The target was a bacterial response regulatory domain-containing protein.

Target sequence: MTKKILVVDDEPDVREFLCTYLEDVGYETRTAADGMAAMDLIEGEKPDLILLDLMMPQETGTGLYRKLHHKKEFKDIPVIVISGVAGRDVAVSKSVPVFDKPVDTKGLLAAVERFIGRA

Starting nanobody, numbered sequentially along the chain: QWQLVESGGGLVQAGGSLRLSCTASGFIFSTSLFGWYRQTAGNEREWVAFIAAGGGLYYADSVKGRFTISRDNAKNTVYLQMNSLKPEDTAVYYCAARRPRSGWTTPRENYYWGQGTPVTVSS

Predicted structure:
Amino acid sequence: MTKKILVVDDEPDVREFLCTYLEDVGYETRTAADGMAAMDLIEGEKPDLILLDLMMPQETGTGLYRKLHHKKEFKDIPVIVISGVAGRDVAVSKSVPVFDKPVDTKGLLAAVERFIGRA
Amino acid sequence: QWQLVESGGGLVQAGGSLRLSCTASGFIFSTSLFGWYRQTAGNEREWVAFIAAGGGLYYADSVKGRFTISRDNAKNTVYLQMNSLKPEDTAVYYCAARRPRSGWTTPRENYYWGQGTPVTVSS
Repeated sequence: MTKKILVVDDEPDVREFLCTYLEDVGYETRTAADGMAAMDLIEGEKPDLILLDLMMPQETGTGLYRKLHHKKEFKDIPVIVISGVAGRDVAVSKSVPVFDKPVDTKGLLAAVERFIGRA
Repeated sequence: QWQLVESGGGLVQAGGSLRLSCTASGFIFSTSLFGWYRQTAGNEREWVAFIAAGGGLYYADSVKGRFTISRDNAKNTVYLQMNSLKPEDTAVYYCAARRPRSGWTTPRENYYWGQGTPVTVSS
């Protein structure tokens, strides 16, 4: 089964780059531009992992993260945070890997593989 | 519909430079992510650089600071400026274009590829 990764980031170029990078190694991807759109997609079809930018307008990534962890059906979906400098000390579980932008792609892939295996 | 033609490859000494060009023909150049990949004999193609439709630039660690990807929308051309070339840069270089995404997308099914242009860096 091909593992499914949801990429949540308000920057279109970042979404396209991350999806392309992850698809090149064999994952299936989908994108959302904000936390509300992301939540709709997650409720419609649960991904195997979420890449989450915490610094998004309206509904911050922190807001999405909290909503996921209040729902039993979604709380166990692995999350990897990708943030700018301003998002470094955000309120997420200590088990959540955090990557600064620009993203260390080898480190990101290693973290994805630890959570959901190789593609 | 889409046709990608690479040019600019050749033989160059280590420390030298080459500029690769990739000319696209088709109706939708400005909405595509373009990339350069390279492949050595017996190995999988590896990513080198991407330029996103919005202008975002992304590079593999092995080429950062030495290679620059750019695009000229008026000429439907993507470039790869390769400086400070090393023997390990020897490969066939491929231009690729990616269609815009819709829904869940699977590995590599929506790529268009050029024929490749060989680059040899001698020591």

All structures and binding effects described here were predicted, and none was measured experimentally.

The first variant, G54P+R101K, sent computed binding sharply down from the starting design. Originally, the backbone of binder G54 in CDR2 hydrogen-bonded to target D13, while R101 in CDR3 formed salt bridges with target E16 and E23 and contacted C19 and T20. The variant could not be placed reliably on the target, so its contacts offered no explanation, and the starting design remained the lead.

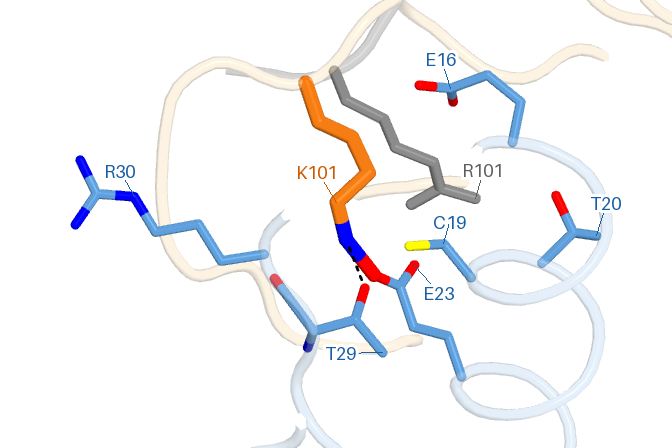
R101K is shown with the old side chain in gray, the new one in orange, and target residues including E16, C19, T20 and E23 in blue. Throughout, dashed lines are the polar contacts of just the one model drawn; the description keeps to bonds found in a majority of the models.

With G56S+P107A, computed binding went up. In CDR2, S56 kept the backbone hydrogen bond to target D13 and added another hydrogen bond and packing there. In CDR3, A107 rested against target E23 as the proline had. A small hydroxyl suits an aspartate and may explain the gain, although the mutations were not tested separately. This variant became the current lead.

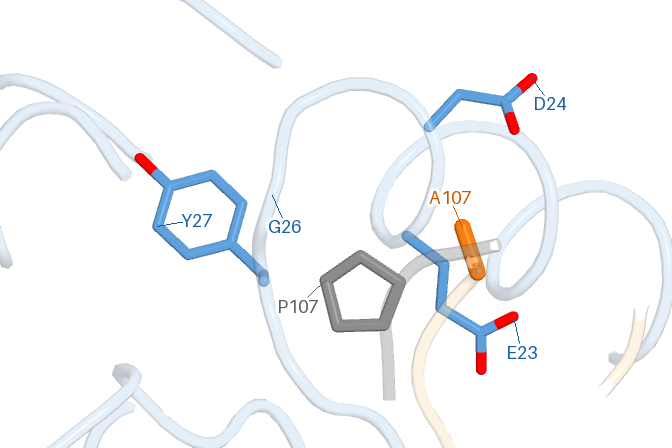
P107A is shown beside target E23, D24, G26 and Y27.

Y58N+W104R made the nanobody far less likely to bind, by the model, and was discarded. Y58 in CDR2 had lain against target F17. W104 in CDR3 had nestled among target K4, I5, E28, T29, R30, E45 and P47, hydrogen-bonding to E45. No dependable complex was predicted, plausibly because asparagine and arginine could not replace these aromatic surfaces, but the share of each mutation was unknown.

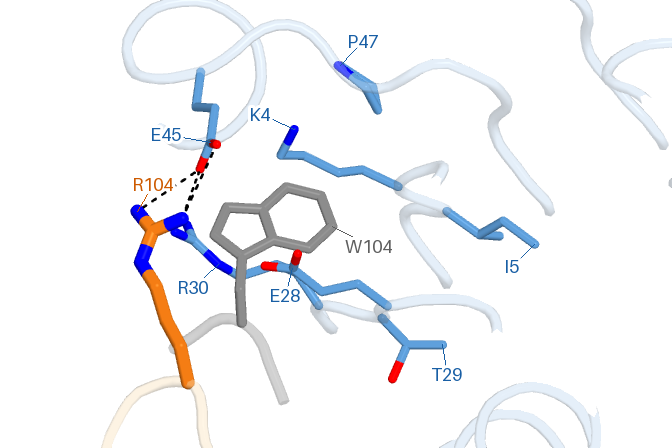
W104R is shown among target K4, I5, E28, T29, R30, E45 and P47.

The R101W+G103Y variant was expected to be a much weaker binder than the current lead. Within CDR3, W101 kept none of the arginine's contacts, and Y103 only grazed target T31, where glycine had grazed T29 and R30. Binder T105 and Y111 lost hydrogen bonds to target E23 and D24, respectively, while binder L33, W47 and A53 gained contacts. Two bulky rings may have shifted the fit, and neither was retained.

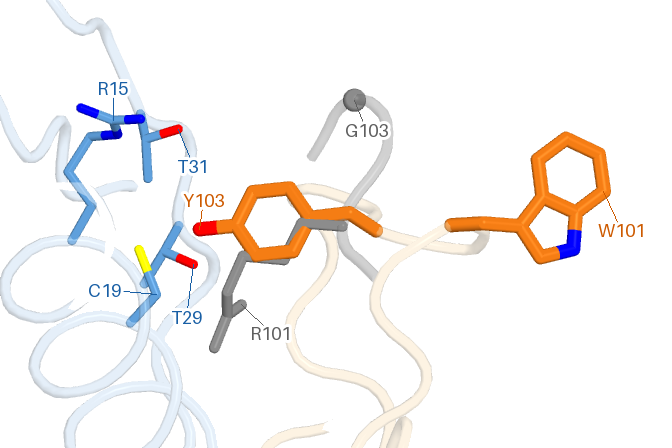
R101W+G103Y is shown near target R15, C19, T29 and T31, with the old binder superimposed on the new pose.

L57T+R101K raised computed binding and became the current lead. Position 57 in CDR2 had no stable target contact before or after, and K101 gave up the arginine's interactions. Elsewhere, binder L33 gained packing on target T20, the A53 backbone bonded to target E16, and binder T105 traded its hydrogen bond to target E23 for packing. Binder Y37 and Y111 lost hydrogen bonds to target D24. These mixed changes did not clearly explain the gain. However, R101 was evidently dispensable here, casting suspicion on G54P in the first variant.

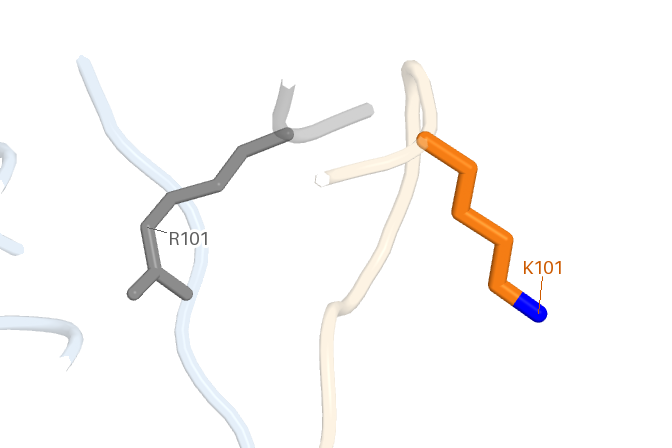
R101K is shown with the old binder superimposed on the new pose and no target residue near enough to draw.

For G54A+S56I, computed binding fell steeply, and the current lead stood. Binder A54 and G55 no longer made backbone hydrogen bonds to target D13, and I56 kept only packing there. The new L33 and A53 contacts also disappeared, though binder Y37, R98 and K101 gained others. The added nonpolar bulk probably disturbed the CDR2 turn, depriving the aspartate of its polar partners.

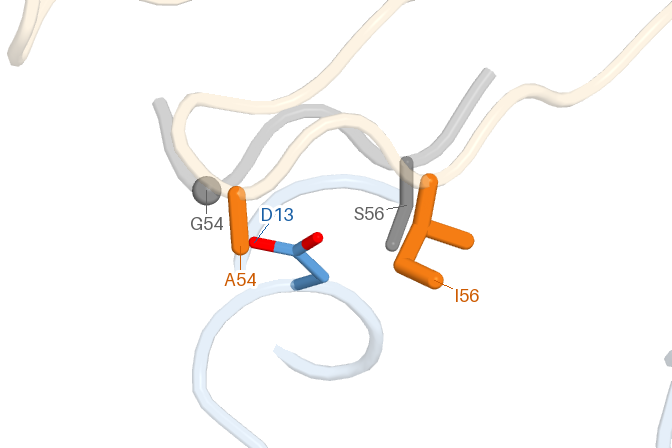
G54A+S56I is shown around target D13.

L33I+F50V left the nanobody about as likely to bind, by the model, and was not adopted. I33 in CDR1 still packed against target E16, and V50 in CDR2 against target F17. Both lost contact with target T20, and binder G55 lost its bond to target D13. These positions facing the target helix therefore seemed to tolerate other hydrophobic shapes.

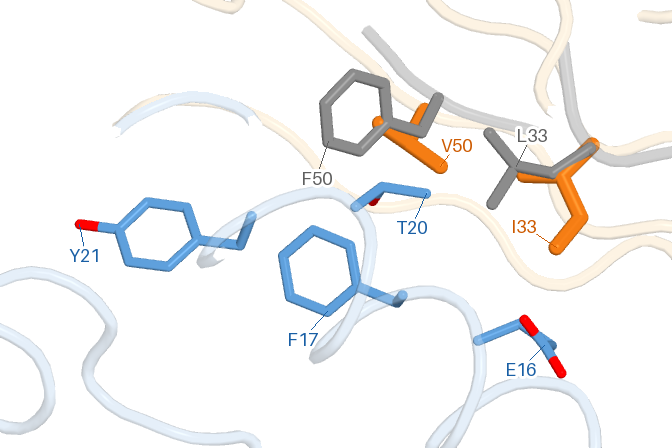
L33I+F50V is shown against target E16, F17, T20 and Y21.

A far weaker binder was expected from G55S+S56R, which was set aside. Binder S55 lost the glycine's backbone bond to target D13. R56 kept its backbone bond and packing there and reached target E11 for a salt bridge, but lacked the serine's additional hydrogen bond. Neither that bridge nor new hydrogen bonds from binder T105 compensated, again suggesting that the turn needed its compact residues.

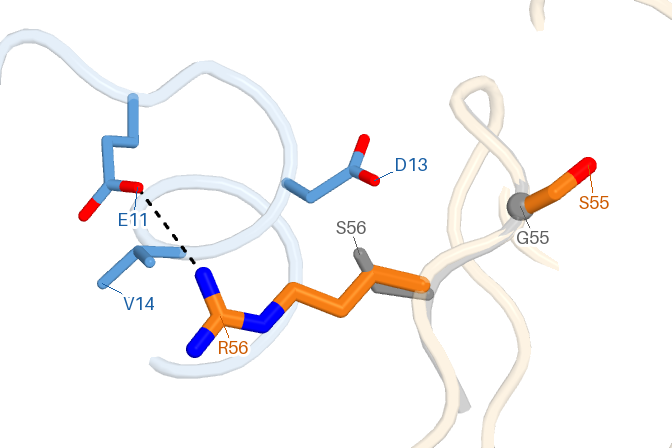
G55S+S56R is shown with target E11, D13 and V14.

The single mutation T106S left computed binding essentially unchanged. Without threonine's methyl group, this CDR3 residue stopped packing against target E28 and only brushed E23, Y27 and E28. Neighboring binder T105 exchanged packing on target E23 for hydrogen bonds to E23 and T29, perhaps offsetting the loss. The current lead kept T106.

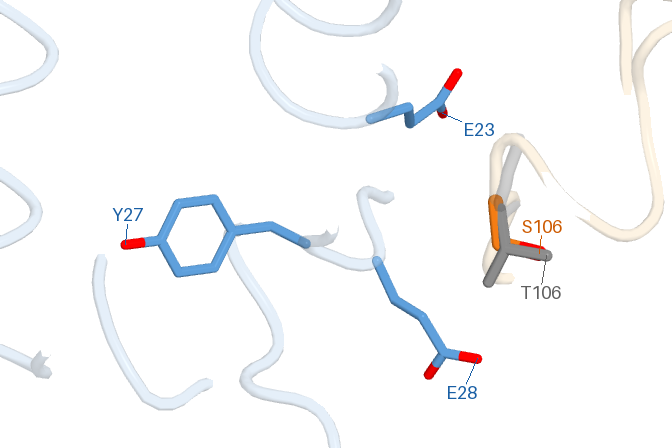
T106S is shown beside target E23, Y27 and E28.

Y111R made the nanobody more likely to bind, by the model. The CDR3 tyrosine had packed against target T20 and E23 and hydrogen-bonded to E23. Arginine kept the T20 packing, bonded to that residue's backbone, and formed salt bridges with both E23 and D24. Its positive charge appeared well matched to this acidic pair on the helix. Binder Y37 also regained its bond to target D24, N110 bonded to target E23, and W104 reached target L6. The variant became the current lead.

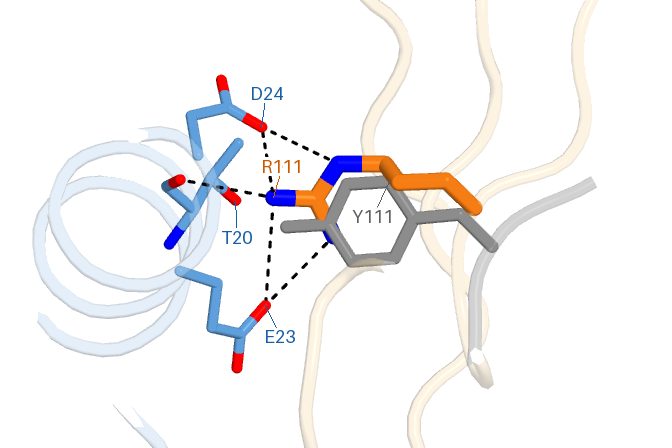
Y111R is shown with target T20, E23 and D24.

T106S, applied to this new lead, again made no appreciable difference to computed binding and was not kept. Packing against target E28 gave way to the same glancing contacts, this time with no gains elsewhere, which suggested that the methyl group contributed little.

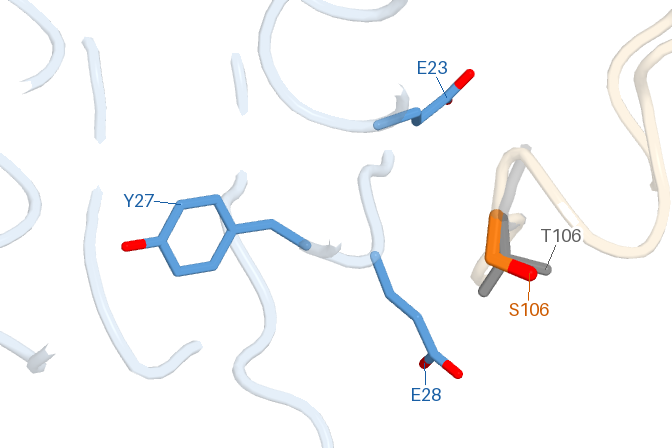
T106S is shown near target E23, Y27 and E28.

Computed binding went down with R98H+T106N, leaving the current lead in place. In CDR3, H98 still touched target T20 but lost the salt bridge to E23, as might be expected of a shorter, mostly neutral side chain. N106 loosened from target E28, and W104 from target L6, while binder T105 gained a bond to target E23. Since position 106 had tolerated a similar loosening, the missing salt bridge was the likelier cause, though R98H was not tested alone.

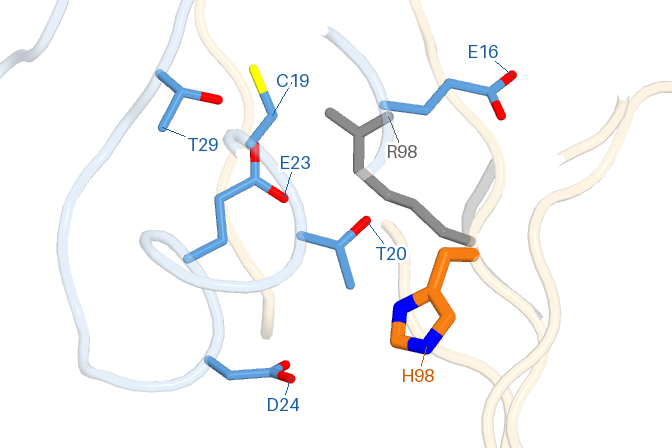
R98H is shown among target E16, C19, T20, E23, D24 and T29.

The T105S+T106S variant was expected to bind about as well as the current lead and was not adopted. Binder S105 preserved the backbone-to-backbone hydrogen bond with T29 on a target strand, an interaction that does not involve the side chain. S106 again made only light contact, and binder W104 lost its packing on target L6.

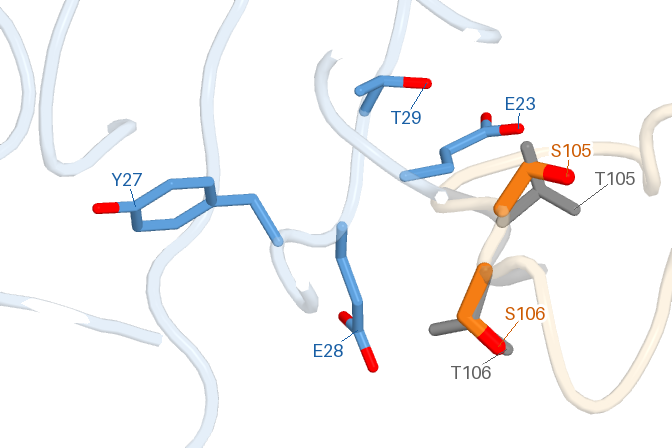
T105S+T106S is shown alongside target E23, Y27, E28 and T29.

With A53P+T105S, computed binding stayed roughly level, so the current lead was retained. In CDR2, P53 packed against target E16 in place of alanine's backbone hydrogen bond, consistent with proline's lack of an amide hydrogen. Binder R98 gained a salt bridge to E16, possibly compensating, and S105 held its backbone pairing with target T29.

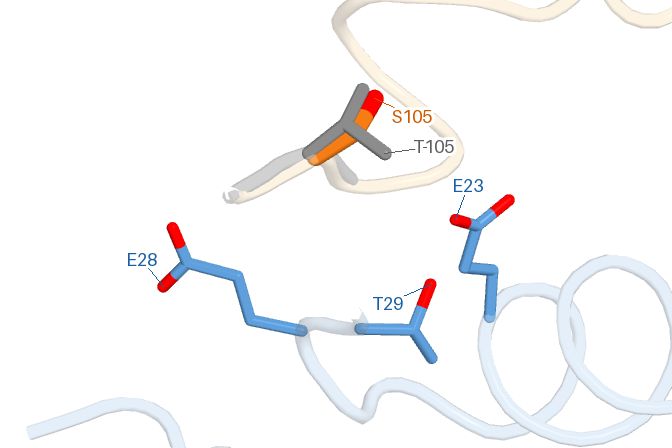
T105S is shown with target E23, E28 and T29.

F29V+T105S was neither clearly more nor less likely to bind, by the model, and was not carried forward. Binder position 29 in CDR1 made no lasting target contact as either residue. S105 remained paired with target T29, and the loss of binder W104's contact with target L6 carried no evident cost.

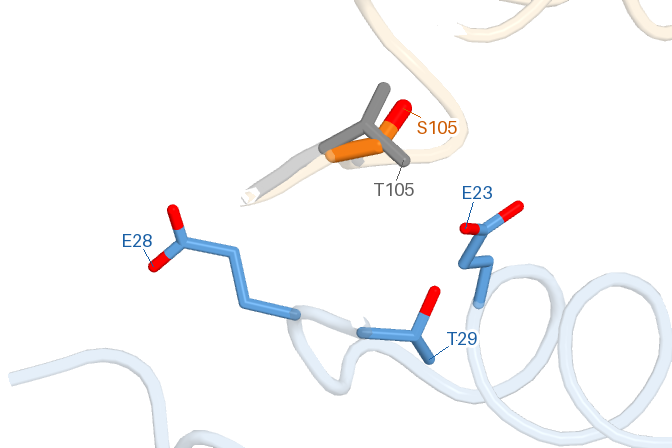
T105S is shown next to target E23, E28 and T29.

For F50Y+T105L, expected binding strength was about the same, and the current lead stayed. Binder Y50 kept packing against target F17 and T20, extended to Y21 and hydrogen-bonded to D24, while L105 maintained the backbone bond to target T29. Binder W104 lost target L6, N110 lost its bond to target E23, and R111 lost packing on target T20. The gains and losses may have canceled.

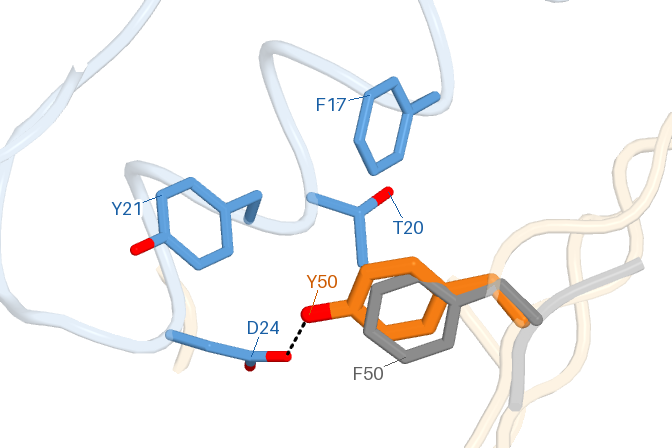
F50Y is shown against target F17, T20, Y21 and D24.

The best design overall carried G56S+L57T+R101K+P107A+Y111R. It was expected to be a much stronger binder than the starting nanobody, and its interface was predicted with confidence.

Final sequence: QWQLVESGGGLVQAGGSLRLSCTASGFIFSTSLFGWYRQTAGNEREWVAFIAAGGSTYYADSVKGRFTISRDNAKNTVYLQMNSLKPEDTAVYYCAARRPKSGWTTARENRYWGQGTPVTVSS

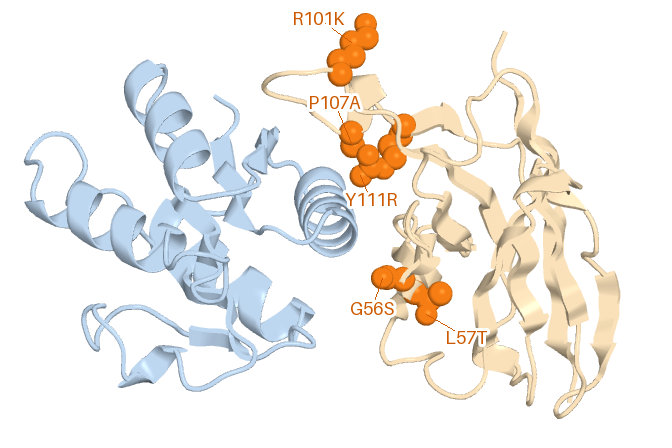
The final complex is shown with the target in pale blue, the binder in pale orange, and side chains that differ from the start as orange spheres.

Taken together, the predictions favored a binder that engaged the target's acidic helix and the neighboring strands at once. At target D13, they favored a compact hydrogen-bonding turn of binder G54, G55 and S56. At target E23 and D24, they favored long, positively charged side chains, R98 and R111, supported by hydrogen bonds from binder Y37 and N110. Between these sites, binder L33, W47, F50 and Y58 supplied hydrophobic or aromatic cover for target E16, F17, T20 and Y21, with some latitude at positions 33 and 50. On the strands, the large ring of binder W104 packed broadly, while position 105 paired through its backbone and accepted threonine, serine or leucine.

The predictions disfavored variants that replaced the turn's glycines, put bulky residues at 56, removed Y58 and W104 together, replaced R98 with histidine, or placed large aromatics at both 101 and 103. Each warning rested on paired mutations, so individual blame remained an inference. Salt bridges alone were an unreliable guide: computed binding rose in a variant that lost those of R101 and fell in one that gained a bridge to target E11.